# Swaps in a minibinder against sensory rhodopsin transducer

The target was sensory rhodopsin transducer.

Target sequence: MTEGSRTWAVPGGRVPEASTGREPENTSYDMLCFLNTGREDASISIWLYYEDRPPVGPYKLEAKAERVRHVRLNDLIDPEAMPLGTEYGILVRSSAPIVVQYWRQDTSRGKAIATSMAMSLD

Starting minibinder: HLSEEVLRKIVDRYIERLKRYEGDDEDIDYDELAEDAFDYLVDFFSEGGTKEEFREILLGKGREGLKEAKKFFKSASEMRIMLRAYNEVLAEQ

Backbone model:
């Protein structure tokens, strides 16, 4: 039995150009939360898909066995920084089964938080 | 058109803001980082970089300048912090 999936998608993402309020607490971001309940480290690759250009990736990171890992997508710079104010979709691939959640904090006009589970593609 | 004095103000503001995010990280040599930031800014603007190009790069929209920016910035968050510092100092001029 698999406790998670190796391929996930979030069709919608966007980080506004502006943040308002006290830094760093009120910085706008999109975040992926990775839960690795397994006994093997997970090598994770992320691809960002855009409306008018080819996808960019992989952005590589690791979620250690029996741990959680949170990453803000707008903190990633390798292979390139994501453009702010631009809509994108997310593809996640993992070497081991994981569970993926998406979080958004938007402080461009006050503070709004949204969250959803990513969709497993397995 | 940005003077050396203005660029140093931008660097000082950048370091001040970056410290709010990094806290007391003892692995960060802020004096060295400030000199590297200053060199990046001087190189960019002395080689004909425009204010519009600078803003676009820091927003993640400037494709050509991003390669050079990645030699200095280690995350897109640092780029956003620089943009805030830049805008604040320019508004004070």
């Amino acid at each position: 039995m698999t406790e998670g999936s190796r391929t996930w998608a979030v069709p919608g993402g966007r980080v506004p150009e502006a943040s308002t309020g006290r830094e760093p607490e009120n910085t706008s971001y999109d975040m992926l939360c990775f839960l690795n309940t397994g006994r093997e480290d997970a090598s994770i690759s992320i691809w960002l898909y855009y409306e008018d250009r080819p996808p960019v990736g992989p952005y590589k990171l690791e979620a250690k066995a029996e741990r959680v890992r949170h990453v803000r997508l707008n903190d990633l710079i390798d292979p390139e920084a994501m453009p702010l104010g631009t809509e994108y979709g997310i593809l996640v691939r993992s070497s081991a089964p994981i569970v993926v959640q998406y979080w958004r904090q938007d402080t461009s006009r006050g503070k709004a938080i949204a969250t959803s589970m990513a969709m497993s593609l397995d | 058109h940005l003077s050396e004095e203005v660029l140093r103000k931008i660097v000082d503001r950048y370091i001040e803001r970056l410290k709010r995010y990094e806290g007391d990280d003892e692995d960060i040599d802020y004096d060295e980082l400030a000199e590297d930031a200053f060199d990046y800014l001087v190189d960019f603007f002395s080689e004909g970089g425009t204010k519009e190009e600078f803003r676009e790069i820091l927003l993640g929209k400037g494709r050509e300048g991003l390669k050079e920016a990645k030699k200095f910035f280690k995350s897109a968050s640092e780029m956003r912090i620089m943009l805030r510092a830049y805008n604040e100092v320019l508004a004070e001029q």

All structures and binding outcomes here are computer predictions, not measurements.

## Round 1: R20K/R80I

In the starting design, R20 of helix 1 only grazed target E23 and P24, while R80 of helix 5 hydrogen-bonded to the backbone of target S28 and packed against target L84. Swapping both loosened the binder's predicted hold, and the starting design remained the incumbent.

The variant could not be placed on the target with confidence. Isoleucine has no side-chain donor for the S28 bond, which may have mattered, but the two swaps were not separated.

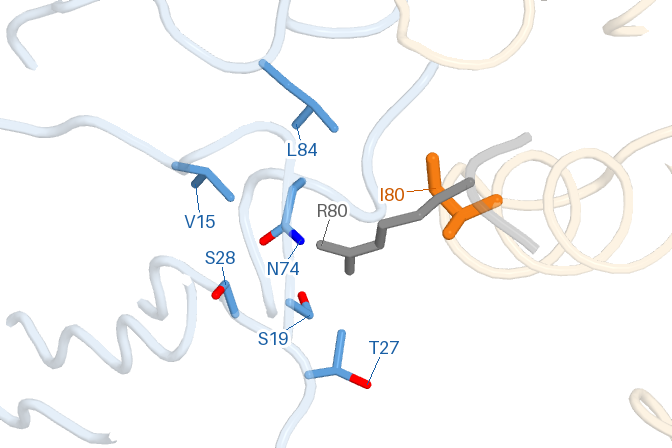
R80I with target V15, S19, T27, S28, N74 and L84; the old side chain is gray, the new one orange and target residues blue. Here and below, any dashes link polar atoms that lie close in one sampled model; only those that persist from model to model count as bonds in the text.

## Round 2: L59T/S75D

Binder L59, in helix 3, packed against target E17 and L84 and shared a backbone hydrogen bond with the latter. Binder S75, in a loop, rested on target D75. With both swapped, the incumbent was outperformed in predicted binding, and the variant replaced it.

T59 kept the bond and packing with target L84. The new aspartate merely brushed target D75 and I77, and binder S77 lost its hydrogen bond to target D75. Since adjacent carboxylates tend to repel, threonine seemed the likelier help, though the contacts showed no clear reason for the gain.

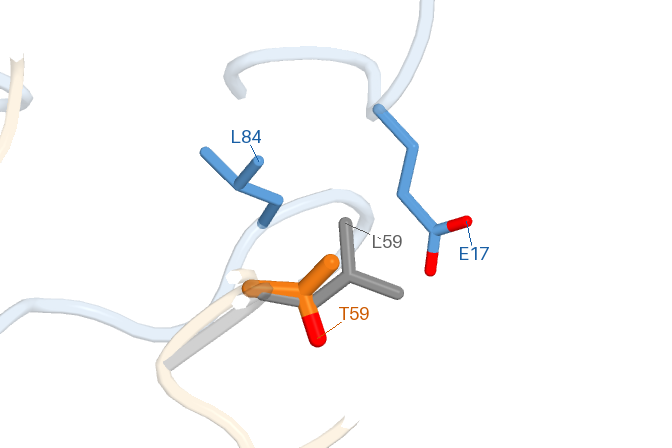
L59T beside target E17 and L84.

## Round 3: F73L/D75S

Binder loop residue F73 hardly reached target I77, and the binder's aspartate at 75, here returned to serine, sat loosely by target D75 and I77. Once these swaps were in, the modelled interaction strengthened greatly, and both were carried forward.

The pose shifted. L73 made no lasting contact, while S75 again packed on target D75. Binder R17 gained packing on target E23, and binder Y21 traded its hydrogen bond to target T27 for one to target R72. Helix 4 lost packing on target E80 and I77. Relief of charge repulsion plausibly helped, but the credit belonged to the pair.

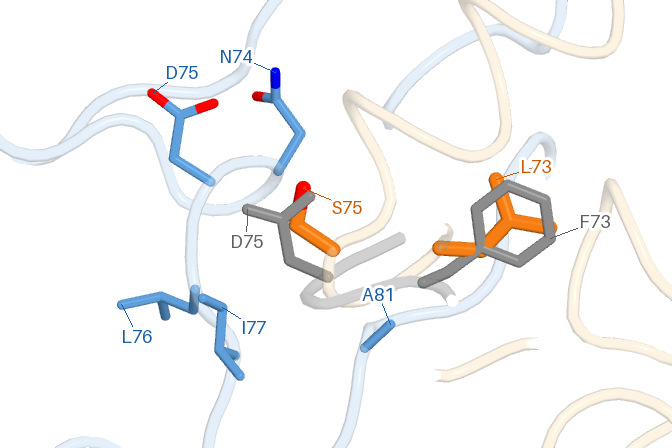
F73L/D75S with target N74, D75, L76, I77 and A81, the old binder superposed on the new pose.

## Round 4: R84N

Binder R84, in helix 5, hydrogen-bonded to the backbone of target S19, T20 and G21, packed on T20 and formed a salt bridge with target E23. For predicted complex formation, asparagine here meant a large loss, and the incumbent stayed.

N84 only skimmed target E17 and S19. A short, neutral amide presumably could not replace a guanidinium that reached several backbone carbonyls and a carboxylate at once.

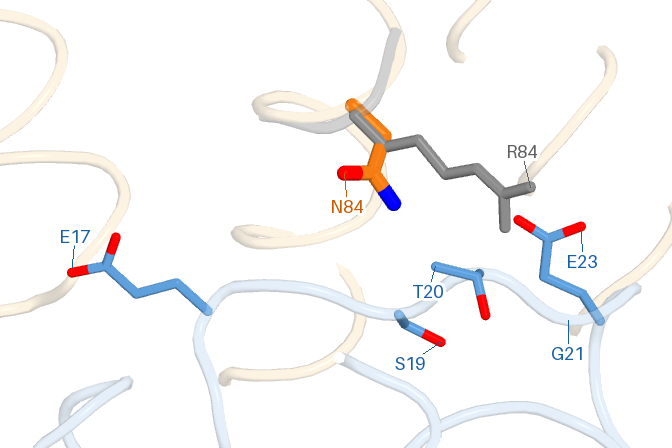
R84N with target E17, S19, T20, G21 and E23.

## Round 5: R63N

Binder R63, in helix 4, made only a glancing contact with target R53. The prediction for the asparagine variant was a severely impaired binder, and it was dropped.

N63 held no consistent contact. Elsewhere, binder M79 gained packing on target A81, and binder R20 lost a salt bridge to target E23. The local contacts did not explain so large a loss; the effect may have been indirect.

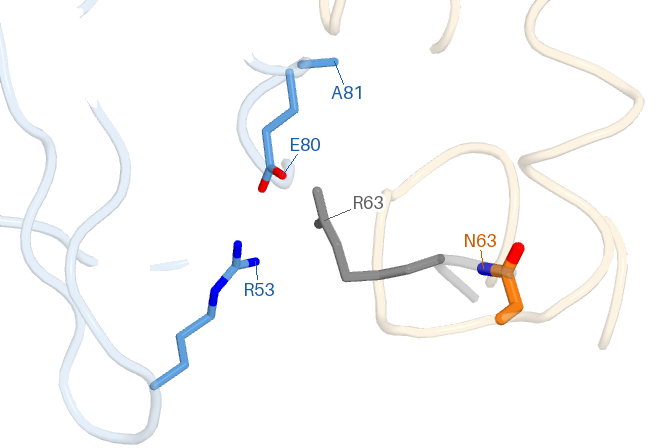
R63N with target R53, E80 and A81.

## Round 6: A76P

At the start of helix 5, binder A76 shared a backbone hydrogen bond with target N74 and packed against target N74 and M82. Compared with the incumbent, proline gave a large loss in predicted binding and was not kept.

P76 still packed on both residues and added target A81, but the hydrogen bond was gone. Proline lacks a backbone NH, and the extra packing apparently could not compensate.

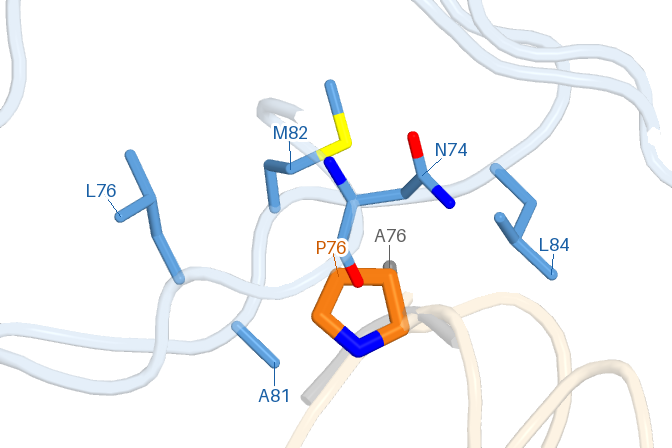
A76P with target N74, L76, A81, M82 and L84.

## Round 7: T59V/S75Q

Binder T59 now lay against target E17 and kept its backbone bond to target L84, while binder S75 sat on target D75. These swaps left the modelled hold much looser, so the incumbent stood.

No reliable pose emerged. Valine removes threonine's hydroxyl while keeping its shape, and glutamine needs more room than serine; either could have been responsible.

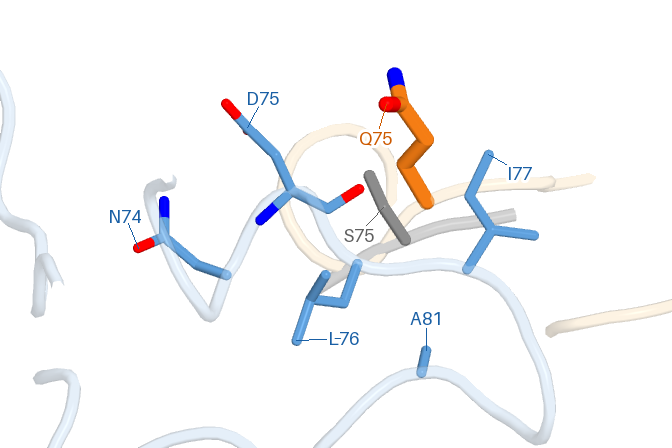
S75Q with target N74, D75, L76, I77 and A81, the variant superposed on the earlier pose.

## Round 8: R20Q/S75G

Binder R20 formed a salt bridge with target E23, close to the like charge of target R22. Binder S75 still packed on target D75. Against the doubly swapped variant, the incumbent was predicted to be much the better binder and was retained.

The model found no convincing placement. Glutamine gives up the charge for the salt bridge, and glycine removes a side chain and loosens the loop. Both were plausible costs, neither tested alone.

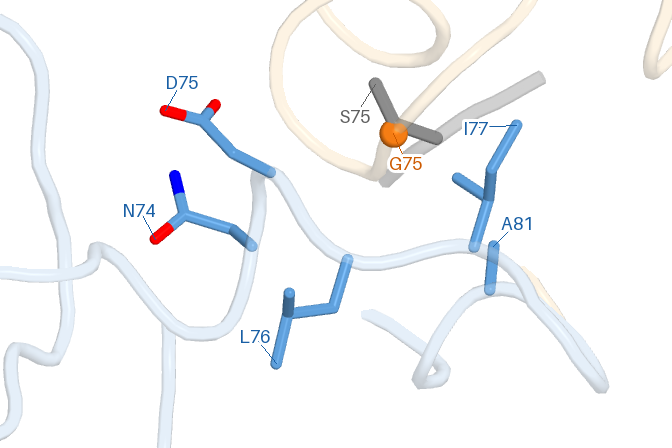
S75G with target N74, D75, L76, I77 and A81.

## Round 9: A76V

This round returned to binder A76, backbone-bonded to target N74 with its methyl near target M82. With valine introduced, the predicted interaction weakened sharply, and alanine stayed.

The binder's position became uncertain. Valine retains the NH that proline lacked, so the two results together suggested a site with little tolerance for more than a methyl group.

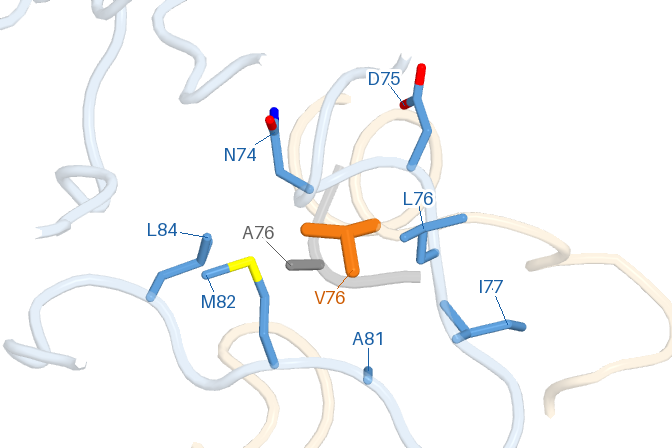
A76V with target N74, D75, L76, I77, A81, M82 and L84.

## Round 10: R17H/Y21A

In helix 1, binder R17 packed on target E23 and formed a salt bridge with it. Binder Y21 lay across target E23, P24, T27, R72 and D75, hydrogen-bonding to the last two. The computed consequence for complex formation was a large loss, and neither swap was kept.

H17 barely reached target E23, and A21 only grazed E23 and P24. Binder R20 lost its salt bridge too. Despite new hydrogen bonds from binder S75 and R80, the pair probably stripped away too much of helix 1's grip.

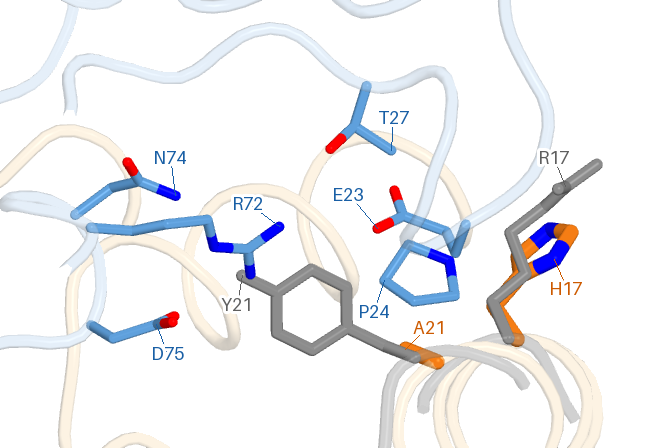
R17H/Y21A with target E23, P24, T27, R72, N74 and D75.

## Round 11: G60Y

Binder G60, in the loop after helix 3, lightly touched target P83. The tyrosine variant was predicted to be a far poorer binder and was set aside.

It had no trustworthy pose. The ring may have crowded the neighboring backbone bond between binder T59 and target L84, or the turn may have needed glycine's flexibility.

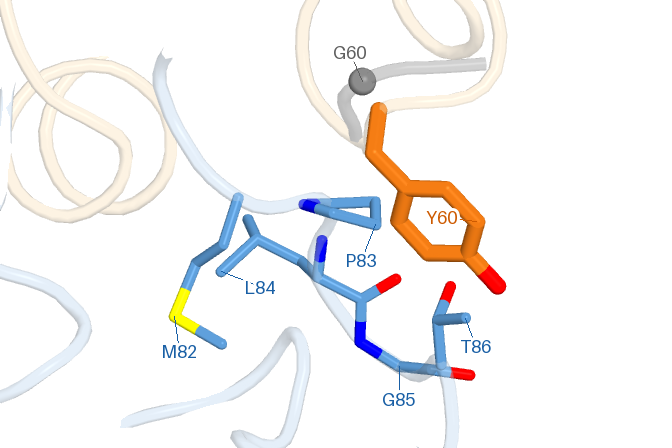
G60Y with target M82, P83, L84, G85 and T86, the variant superposed on the earlier pose.

## Round 12: R80Q

Binder R80 hydrogen-bonded to the backbone of target P16 and S28 and packed against target E17, A18, S19, S28 and L84. Relative to the incumbent, glutamine brought a gain in predicted binding, and this variant took over.

Q80 kept the P16 bond and the packing on target S19 and L84. Binder L83 gained packing on target E17, and binder R84 on target S19, although binder Y21 no longer packed on target R72. The shorter polar side chain may have let helix 5 settle more closely against the target loop.

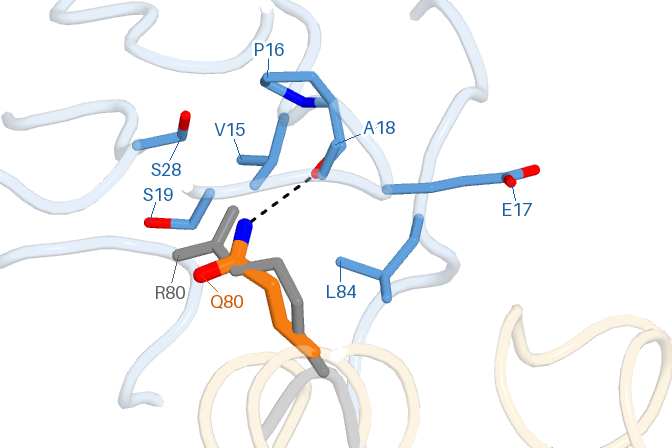
R80Q with target V15, P16, E17, A18, S19, S28 and L84.

## Round 13: R17Y/L83V

Binder R17 was salt-bridged to target E23, and binder L83, in helix 5, packed on target E17. Changing both made the predicted hold much looser, and the incumbent was kept.

Y17 packed on target E23 without a salt bridge, V83 scarcely met target E17 and L84, and binder R84 lost its bond to the backbone of target S19. Lost charge and shorter reach could both have contributed.

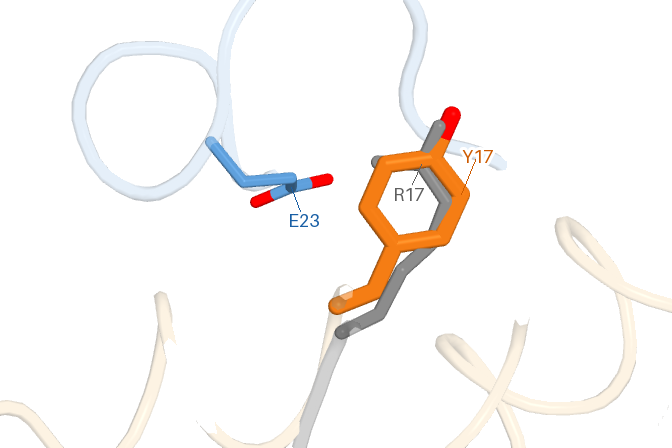
R17Y beside target E23.

## Round 14: K74P/Q80H

Binder loop residue K74 packed on target I77. Binder Q80 bonded to the backbone of target P16 and lay against target S19 and L84. With both swapped, the incumbent remained the better predicted binder and kept its place.

P74 preserved the packing. H80 lost the P16 bond but hydrogen-bonded to target E17 and S19 and packed more widely. Meanwhile, binder R84 lost its bonds to the backbone of target S19 and T20. Histidine may have competed with it for that loop, though proline's share was unknown.

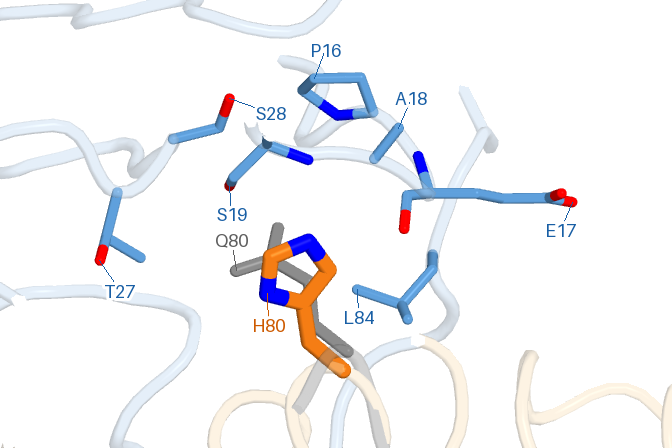
Q80H with target P16, E17, A18, S19, T27, S28 and L84.

## Round 15: R17H/R84L

Binder R17 and R84 both formed salt bridges with target E23, and R84 also bonded to the target backbone from S19 to G21. Once both were replaced, the modelled interaction weakened greatly, and the variant was discarded.

H17 packed on target R22 instead, the new leucine only brushed target S19, and binder Q80 lost its packing there. Removing two positive partners of target E23, along with the backbone bonds, was the likely cause.

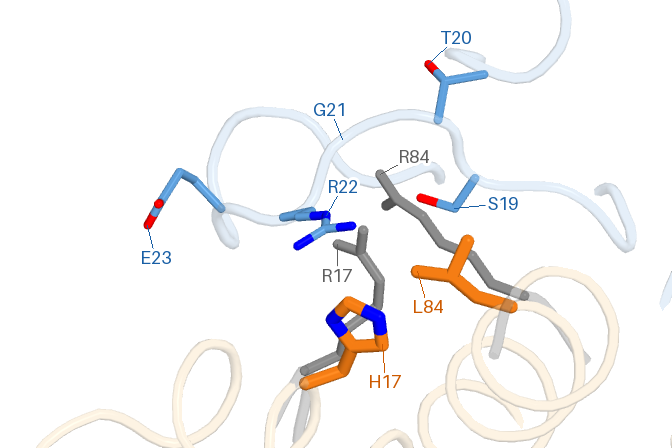
R17H/R84L with target S19, T20, G21, R22 and E23.

## Round 16: L83N/R84H

Binder L83 rested on target E17, next to binder R84 and its network with target S19, T20, G21 and E23. This pair meant a loss for predicted complex formation and was not adopted.

N83 hardly touched target E17, though binder K61 gained a salt bridge there. H84 retained the S19 backbone bond and T20 packing but lost the E23 salt bridge. That partial preservation may explain why the setback was milder than with asparagine or leucine at 84, although the designs differed elsewhere.

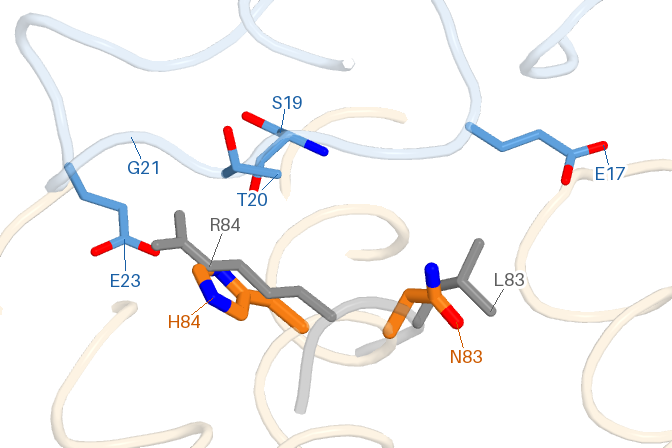
L83N/R84H with target E17, S19, T20, G21 and E23.

## Round 17: R84Y

Binder R84, holding the target's S19 to G21 backbone and E23, was swapped alone. The tyrosine variant was predicted to be an impaired binder, leaving the incumbent in place.

Y84 only skirted target S19 and E23, while binder Y21 picked up packing on target T27. As with the other replacements here, the missing charge and hydrogen-bond donors seemed to matter.

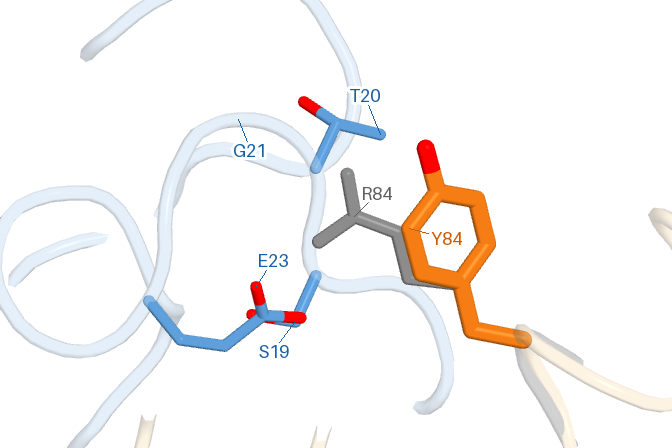
R84Y with target S19, T20, G21 and E23.

## The resulting design

The best design came from round 12 and carried L59T/F73L/R80Q, with position 75 back at serine. It was predicted to bind far better than the start, with a confidently modelled interface.

Final sequence: HLSEEVLRKIVDRYIERLKRYEGDDEDIDYDELAEDAFDYLVDFFSEGGTKEEFREILTGKGREGLKEAKKFLKSASEMQIMLRAYNEVLAEQ

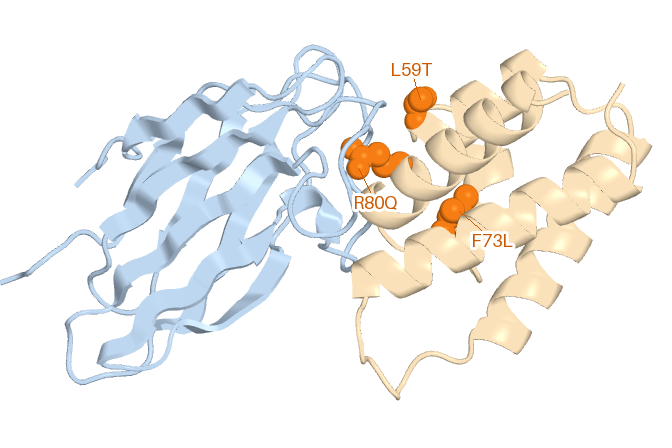
The final complex, with the target pale blue, the binder pale orange and side chains that differ from the start as orange spheres.

## What this target wants

The predictions favor positive charge around target E23, supplied by binder R17, R20 and R84. The evidence was firmest for R84, which also gripped the target loop's backbone and lost ground with every replacement. Binder Y21 added a broad ring contact and a hydrogen bond to target D75, though it was never swapped alone.

Near target N74 and D75, the predictions favor small side chains: serine at binder 75, alanine with a free backbone NH at 76, and the hydrogen-bonding S77. Around target E17 and L84, they favor glutamine over arginine at binder 80. The best design also had leucine at 83 and threonine at 59, the latter backbone-bonded to target L84, and a salt bridge from binder R55 to target E17.

They argue against bulk at binder 60 or 76, against shortening or neutralizing R84 and, less certainly, against an acid facing target D75. Lightly touching residues should not be assumed free to change, since swapping binder G60 or R63 cost much predicted binding.